# A nanobody on the helical face of an enamine/imine deaminase

The nanobody covers a mostly helical patch of its target, an enamine/imine deaminase. Two helices lie there with their neighbouring loops, presenting small aliphatic side chains among polar and acidic ones.

Target sequence: MSIERLETGARMSRIVKHNGTVYLCGQVCSDAEQNITEQTQTMLNKVEALLEQAGSSKKHMLSATIYVKSMEYFADMNAVWDAWVPEGYAPARACVEAKMARDALLVEISVVAALK

Starting nanobody: QVQLQESGGGLVQAGGSLRLSCAASGRTDSINSIAWFRQTPGKEREFVAAIIWRTNITLYADSVKGRLTISRGNAKNTVSLQMNVLKPDDTAVYYCAASLLDSDVGYAYWGQGTQVTVSS

Modelled complex:
Amino acid sequence: MSIERLETGARMSRIVKHNGTVYLCGQVCSDAEQNITEQTQTMLNKVEALLEQAGSSKKHMLSATIYVKSMEYFADMNAVWDAWVPEGYAPARACVEAKMARDALLVEISVVAALK
Amino acid sequence: QVQLQESGGGLVQAGGSLRLSCAASGRTDSINSIAWFRQTPGKEREFVAAIIWRTNITLYADSVKGRLTISRGNAKNTVSLQMNVLKPDDTAVYYCAASLLDSDVGYAYWGQGTQVTVSS
């Protein structure tokens, strides 16, 4: 199967598709000045939009790795995640602490999904 | 370890209002968030609104923004869902659910549900 790349820039593609699988580039919030709850909300909105653009959905996620700047944000991030994930369709998820590319970023996610 | 009891459901005319309440008991010091979900027959249960216990920050499904408001209730360890401008599509069983701070699972504790019926 050929590799399909969408929204390809010099450093990365936002979406890569191969063999019925969708890979999103790392997603972060729309506004890094906001608190962890708002950063997580806008981050997940962007994931959902890219999945739909790719011919996938949040019900078709296979794997999600969430990076938080500090474990102090874990509970608040989870409150947003738990509200967002459709019941019965949670992906294989890991959440770990990591130093972010910019100091103001509190959360990032890497998603792999299946096509519809 | 957390028990939840909903109240305030009933029959209401389209365009009307209703206030639901959820009372939490047991290990309430461990609550991370309390949420409302709803389910119509033949459909999957869907998220409606949540309130984060420590910060009082609220979350809403897009379908209910501006019409439904979640807040802390007047009584200790209660949560309220104010439902305004109700539509027939809001007819469902409404469930209160809790997520705990130190749990590996999301909403693990659920009430028995309260019926809301919106007539045309």

On the target, one helix carries Thr37 and Gln41, and the other runs through Ala75, Asp76, Ala79, Val80, Asp82 and Ala83, with Lys59 and Glu87 in loops nearby. Numbering is sequential along each chain and follows no antibody scheme. All structures and changes in binding here are computed predictions, not measurements. Each trial makes one mutation in the working design, the best nanobody so far, and is compared with it.

## Trial 1: position 33

Mutating serine 33 to phenylalanine in CDR1 is predicted to weaken binding greatly. The serine only grazes the target's Ala79, and the variant cannot be placed on the target with confidence. There may be too little room for a ring here.

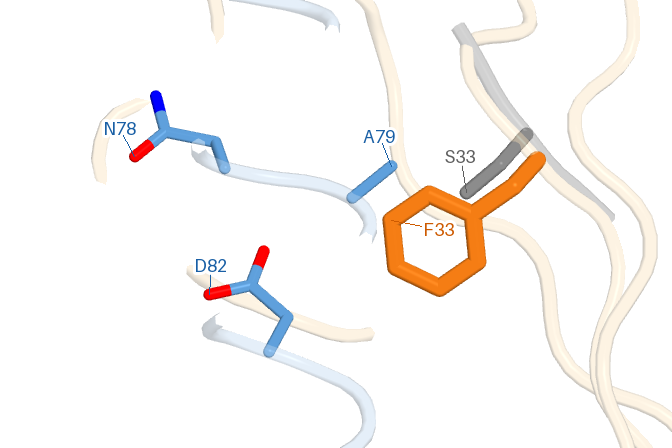
Serine 33 to phenylalanine near target Asn78, Ala79 and Asp82, with the old side chain gray, the new one orange and the target's residues blue. These views use one predicted model apiece and draw its polar contacts as dashes; the text goes by what most predictions agree on, which may be fewer bonds.

## Trial 2: position 59

With leucine 59 to valine, in CDR2, predicted binding is much weaker. The leucine rests against the target's Gln41 and Val80, bridging the two helices. The variant has no reliable pose, perhaps because valine is too short to span that gap.

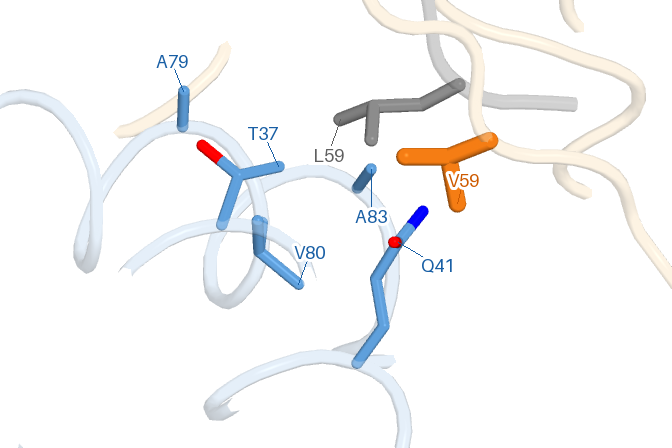
Leucine 59 to valine, with target Thr37, Gln41, Ala79, Val80 and Ala83.

## Trial 3: position 99

Changing serine 99 to histidine in CDR3 is predicted to strengthen binding. Where serine just brushes the target's Asp82, histidine hydrogen-bonds to it and packs against Asn78, Ala79 and Asp82. An imidazole plausibly suits this spot because it offers both a flat face and a donor for the carboxylate.

Elsewhere, the binder's Tyr107 gains a hydrogen bond to the backbone of target Ala79, Ile57 reaches target Asn35, and Leu59 reaches target Thr37. The binder's Glu44 loses its hydrogen bond to target Tyr89, and Ile52 leaves target Ala79. His99 joins the working design.

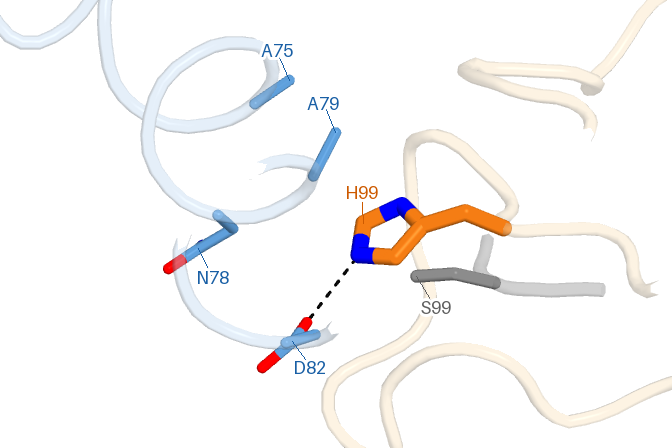
Serine 99 to histidine, with target Ala75, Asn78, Ala79 and Asp82.

## Trial 4: position 107

The CDR3 mutation tyrosine 107 to threonine is predicted to be strongly deleterious. Besides bonding to the backbone of target Ala79, the tyrosine lies against Asp82 and Ala83. Threonine keeps a hydroxyl but apparently lacks the reach, and makes no lasting contact. The binder's Glu44 and Ile52 recover their earlier contacts, while Ile57, Leu59 and His99 let go of target Asn35, Thr37 and Asn78, respectively.

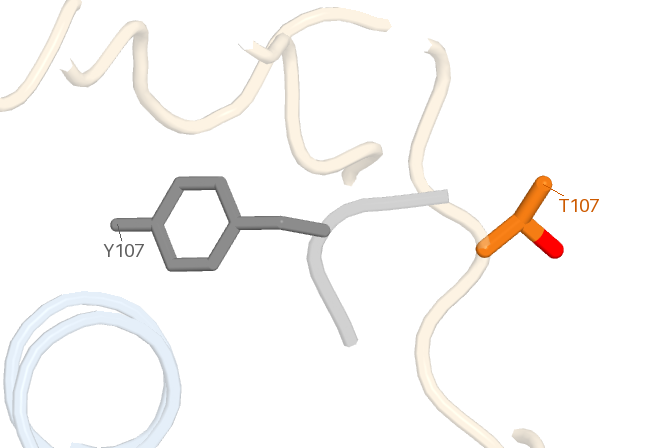
Tyrosine 107 to threonine, with the old binder laid onto the new pose and no target residue close enough to draw.

## Trial 5: position 59

Predicted binding is stronger with leucine 59 to phenylalanine. The ring touches the same target residues as leucine, Thr37, Gln41 and Val80, but probably fills the space between the helices more fully. The binder's framework Phe37 now also meets target Ala83, and its Tyr107 packs against target Ala79, suggesting a closer overall fit. Phe59 is carried forward alongside His99.

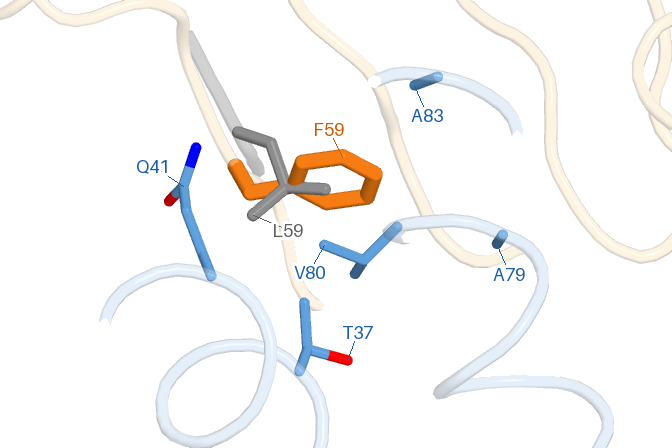
Leucine 59 to phenylalanine, with target Thr37, Gln41, Ala79, Val80 and Ala83.

## Trial 6: position 32

In CDR1, asparagine 32 to lysine is predicted to weaken binding sharply. The asparagine sits against the target's Ala75 and hydrogen-bonds to its backbone. No convincing complex emerges with lysine, whose long, charged side chain is probably a poor substitute for a compact amide so close to the helix.

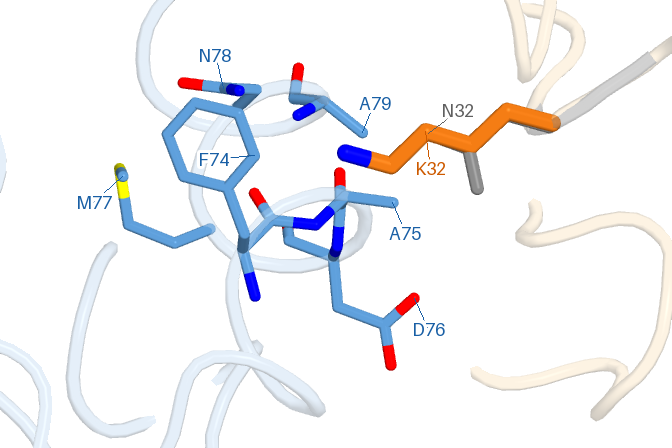
Asparagine 32 to lysine, laid onto the earlier design's pose, with target Phe74 through Ala79.

## Trial 7: position 57

The CDR2 mutation isoleucine 57 to threonine is predicted to be neutral. Isoleucine touches the target's Asn35 and Thr37, whereas threonine keeps only Thr37. The salt bridge from binder Arg45 to target Glu87 also disappears, so neither lost contact seems essential. The working design keeps Ile57.

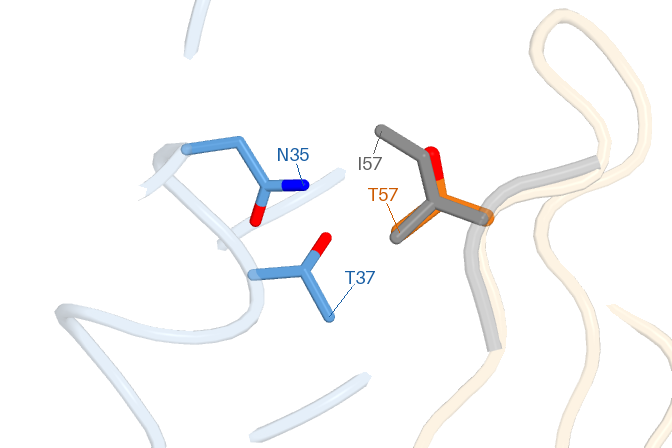
Isoleucine 57 to threonine, with target Asn35 and Thr37.

## Trial 8: position 106

For glycine 106 to asparagine, in CDR3, predicted binding is far weaker. The glycine makes only glancing contact with target Asp82, and the variant's pose is uncertain, so the contacts explain little. The loop may need glycine's backbone freedom to position the adjacent Tyr107.

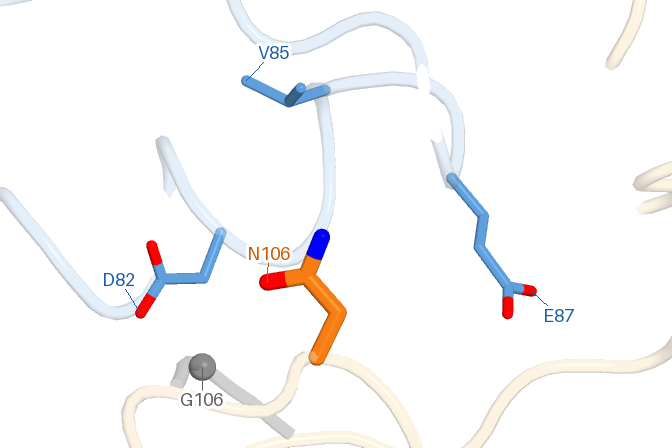
Glycine 106 to asparagine, with target Asp82, Val85 and Glu87.

## Trial 9: position 59

Mutating phenylalanine 59 to alanine is predicted to be highly deleterious. It removes the ring that lies across target Thr37, Gln41 and Val80, and no dependable pose remains. As with valine, a short side chain presumably leaves the space between the helices unfilled.

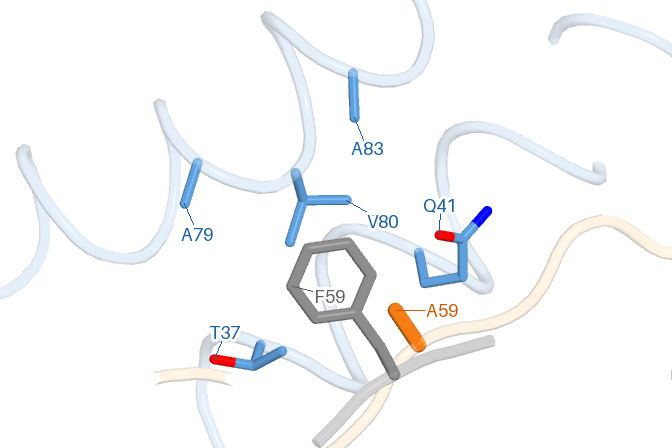
Phenylalanine 59 to alanine, with target Thr37, Gln41, Ala79, Val80 and Ala83.

## Trial 10: position 59

Changing phenylalanine 59 to methionine is predicted to weaken binding. Methionine still reaches target Thr37, Gln41 and Val80, but the surrounding interface loosens. The binder's Phe37 leaves target Ala83, Tyr107 stops packing against target Ala79, and the backbone of Tyr60 loses a hydrogen bond to target Gln41. Length seems sufficient to hold the pose, while a broad, rigid ring seats it better.

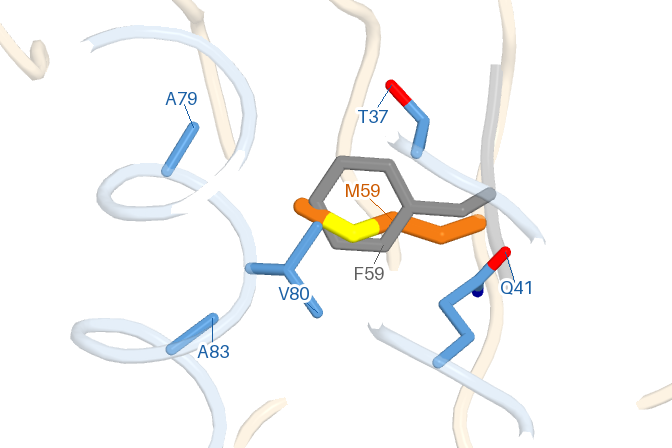
Phenylalanine 59 to methionine, with target Thr37, Gln41, Ala79, Val80 and Ala83.

## Trial 11: position 99

Predicted binding is much weaker with histidine 99 to lysine. Lysine could in principle pair with target Asp82, yet the variant finds no trustworthy pose. Histidine's fit against target Asn78, Ala79 and Asp82 probably depends on its compact shape. Since serine also supports a complex, lysine's length or charge may be actively disruptive.

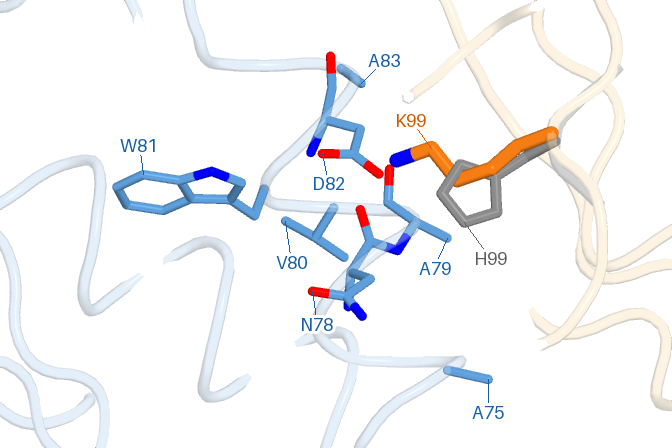
Histidine 99 to lysine, laid onto the earlier design's pose, with target Ala75 and Asn78 through Ala83.

## Trial 12: position 54

With arginine 54 to glycine, in CDR2, predicted binding is essentially unchanged. The arginine forms a salt bridge with target Asp76, and glycine makes no persistent contact in its place. Ion pairs exposed to water often contribute little, which may be the case here. Arg54 stays in the working design.

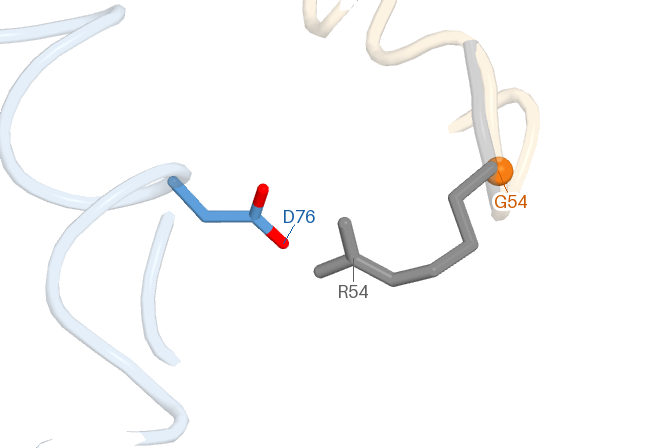
Arginine 54 to glycine, with target Asp76.

## Trial 13: position 57

Mutating isoleucine 57 to valine is predicted to leave binding about the same. Like threonine, valine holds on to target Thr37 and gives up Asn35, so isoleucine's extra carbon appears to add little. The mutation is not kept.

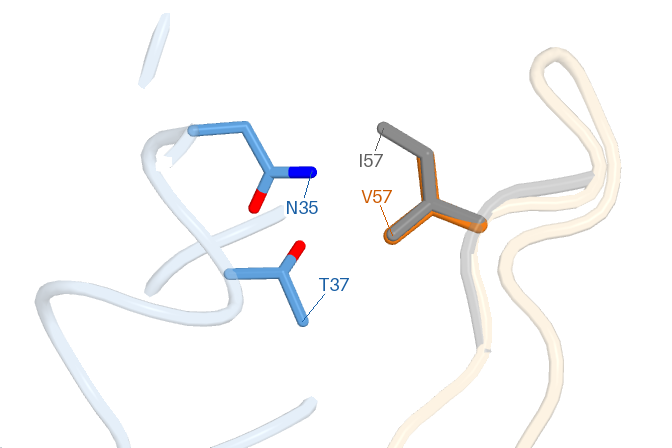
Isoleucine 57 to valine, with target Asn35 and Thr37.

## Trial 14: position 107

The mutation tyrosine 107 to arginine is predicted to weaken binding severely. The tyrosine lies over target Ala79, Asp82 and Ala83 while bonding to the Ala79 backbone. Arginine has length and hydrogen-bond donors, but yields no well-defined complex. Its charged tip is probably ill suited to a surface formed partly by alanine methyl groups.

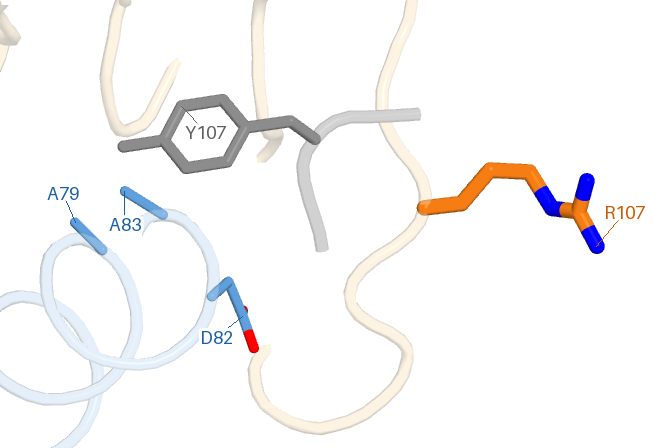
Tyrosine 107 to arginine, laid onto the earlier design's pose, with target Ala79, Asp82 and Ala83.

## Trial 15: position 107

With tyrosine 107 to histidine, predicted binding is far weaker. The variant's placement is unreliable, so aromaticity alone does not seem enough. The smaller, more polar ring probably cannot both cover target Asp82 and Ala83 and reach the backbone of Ala79.

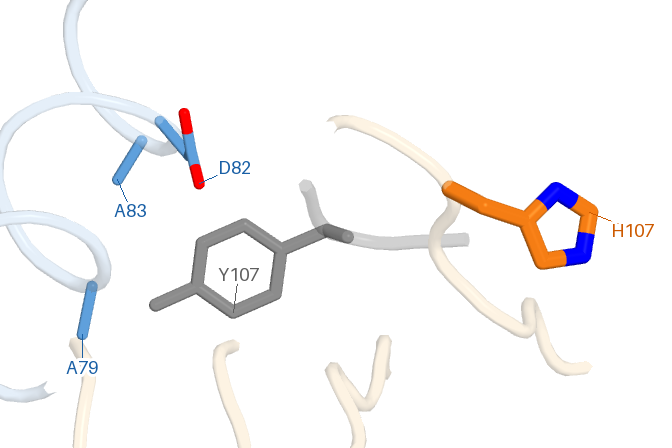
Tyrosine 107 to histidine, laid onto the earlier design's pose, with target Ala79, Asp82 and Ala83.

## Trial 16: position 107

Changing tyrosine 107 to alanine is predicted to be strongly deleterious. Both the ring that packs against the target helix and the hydroxyl are gone, and no credible pose results. Alanine adds no bulk or charge that could clash, which suggests that the tyrosine's own contribution is what is missed.

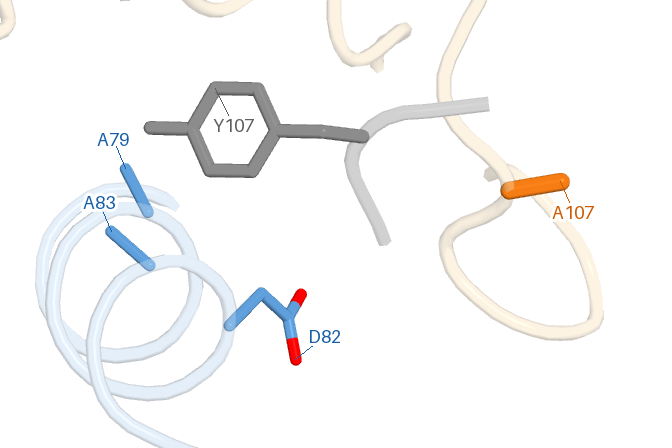
Tyrosine 107 to alanine, laid onto the earlier design's pose, with target Ala79, Asp82 and Ala83.

## Trial 17: position 57

The mutation isoleucine 57 to arginine is predicted to be neutral. Arginine retains target Asn35 and loses Thr37, while the binder's Phe59 picks up target Ala83. Tolerance of such different side chains suggests that this position lies on the open rim of the interface. The working design is unchanged.

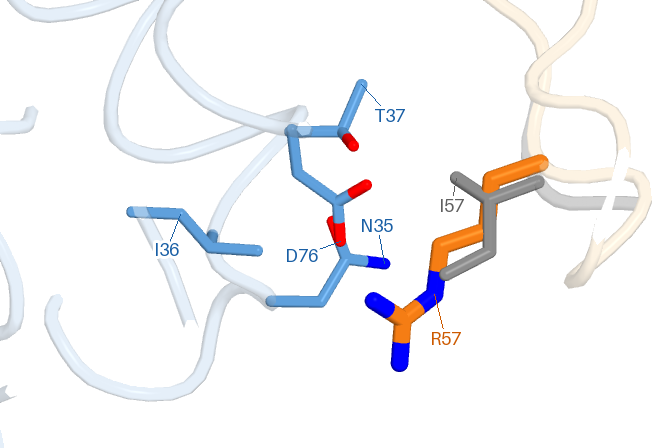
Isoleucine 57 to arginine, with target Asn35, Ile36, Thr37 and Asp76.

## Trial 18: position 107

Mutating tyrosine 107 to lysine is predicted to weaken binding greatly. The variant cannot be positioned with any certainty. As with arginine, a possible ion pair with target Asp82 seems no replacement for a ring laid over Ala79 and Ala83 and a hydrogen bond to the helix backbone.

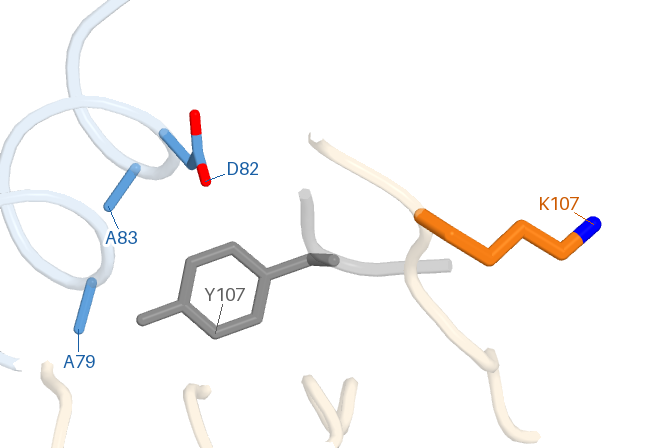
Tyrosine 107 to lysine, laid onto the earlier design's pose, with target Ala79, Asp82 and Ala83.

## The resulting design

The best design combines serine 99 to histidine with leucine 59 to phenylalanine. It is predicted to bind more strongly than the starting nanobody, and its interface is modelled with confidence.

Final nanobody: QVQLQESGGGLVQAGGSLRLSCAASGRTDSINSIAWFRQTPGKEREFVAAIIWRTNITFYADSVKGRLTISRGNAKNTVSLQMNVLKPDDTAVYYCAAHLLDSDVGYAYWGQGTQVTVSS

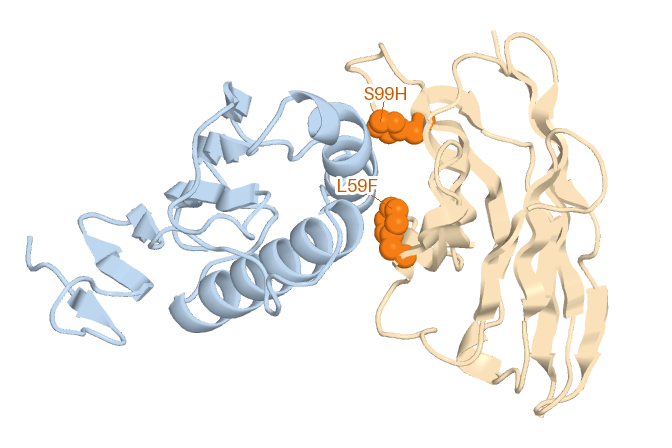
The whole final complex, with the target pale blue, the binder pale orange and the side chains that differ from the start as orange spheres.

## What this target wants from a binder

The predictions favor three rings set against the target's helices. Binder position 59 needs a large hydrophobic side chain across target Thr37, Gln41 and Val80. Phenylalanine does best, leucine and methionine less well, and valine and alanine appear too short. At binder position 99, histidine is preferred, packing against target Asn78 and Ala79 and hydrogen-bonding to Asp82. Binder position 107 favors tyrosine over every replacement tried, probably because it both covers target Ala79, Asp82 and Ala83 and bonds to the helix backbone.

Around this core, the predictions favor keeping the binder's small Asn32, Ser33 and Gly106, though each was tested against only one larger residue. Binder position 57 is permissive, and the salt bridge from Arg54 appears dispensable. Despite the target's acidic residues, avoid lysine at binder positions 32, 99 and 107, and arginine at 107: predicted binding here seems to depend more on close fit and well-placed hydrogen bonds than on complementary charge.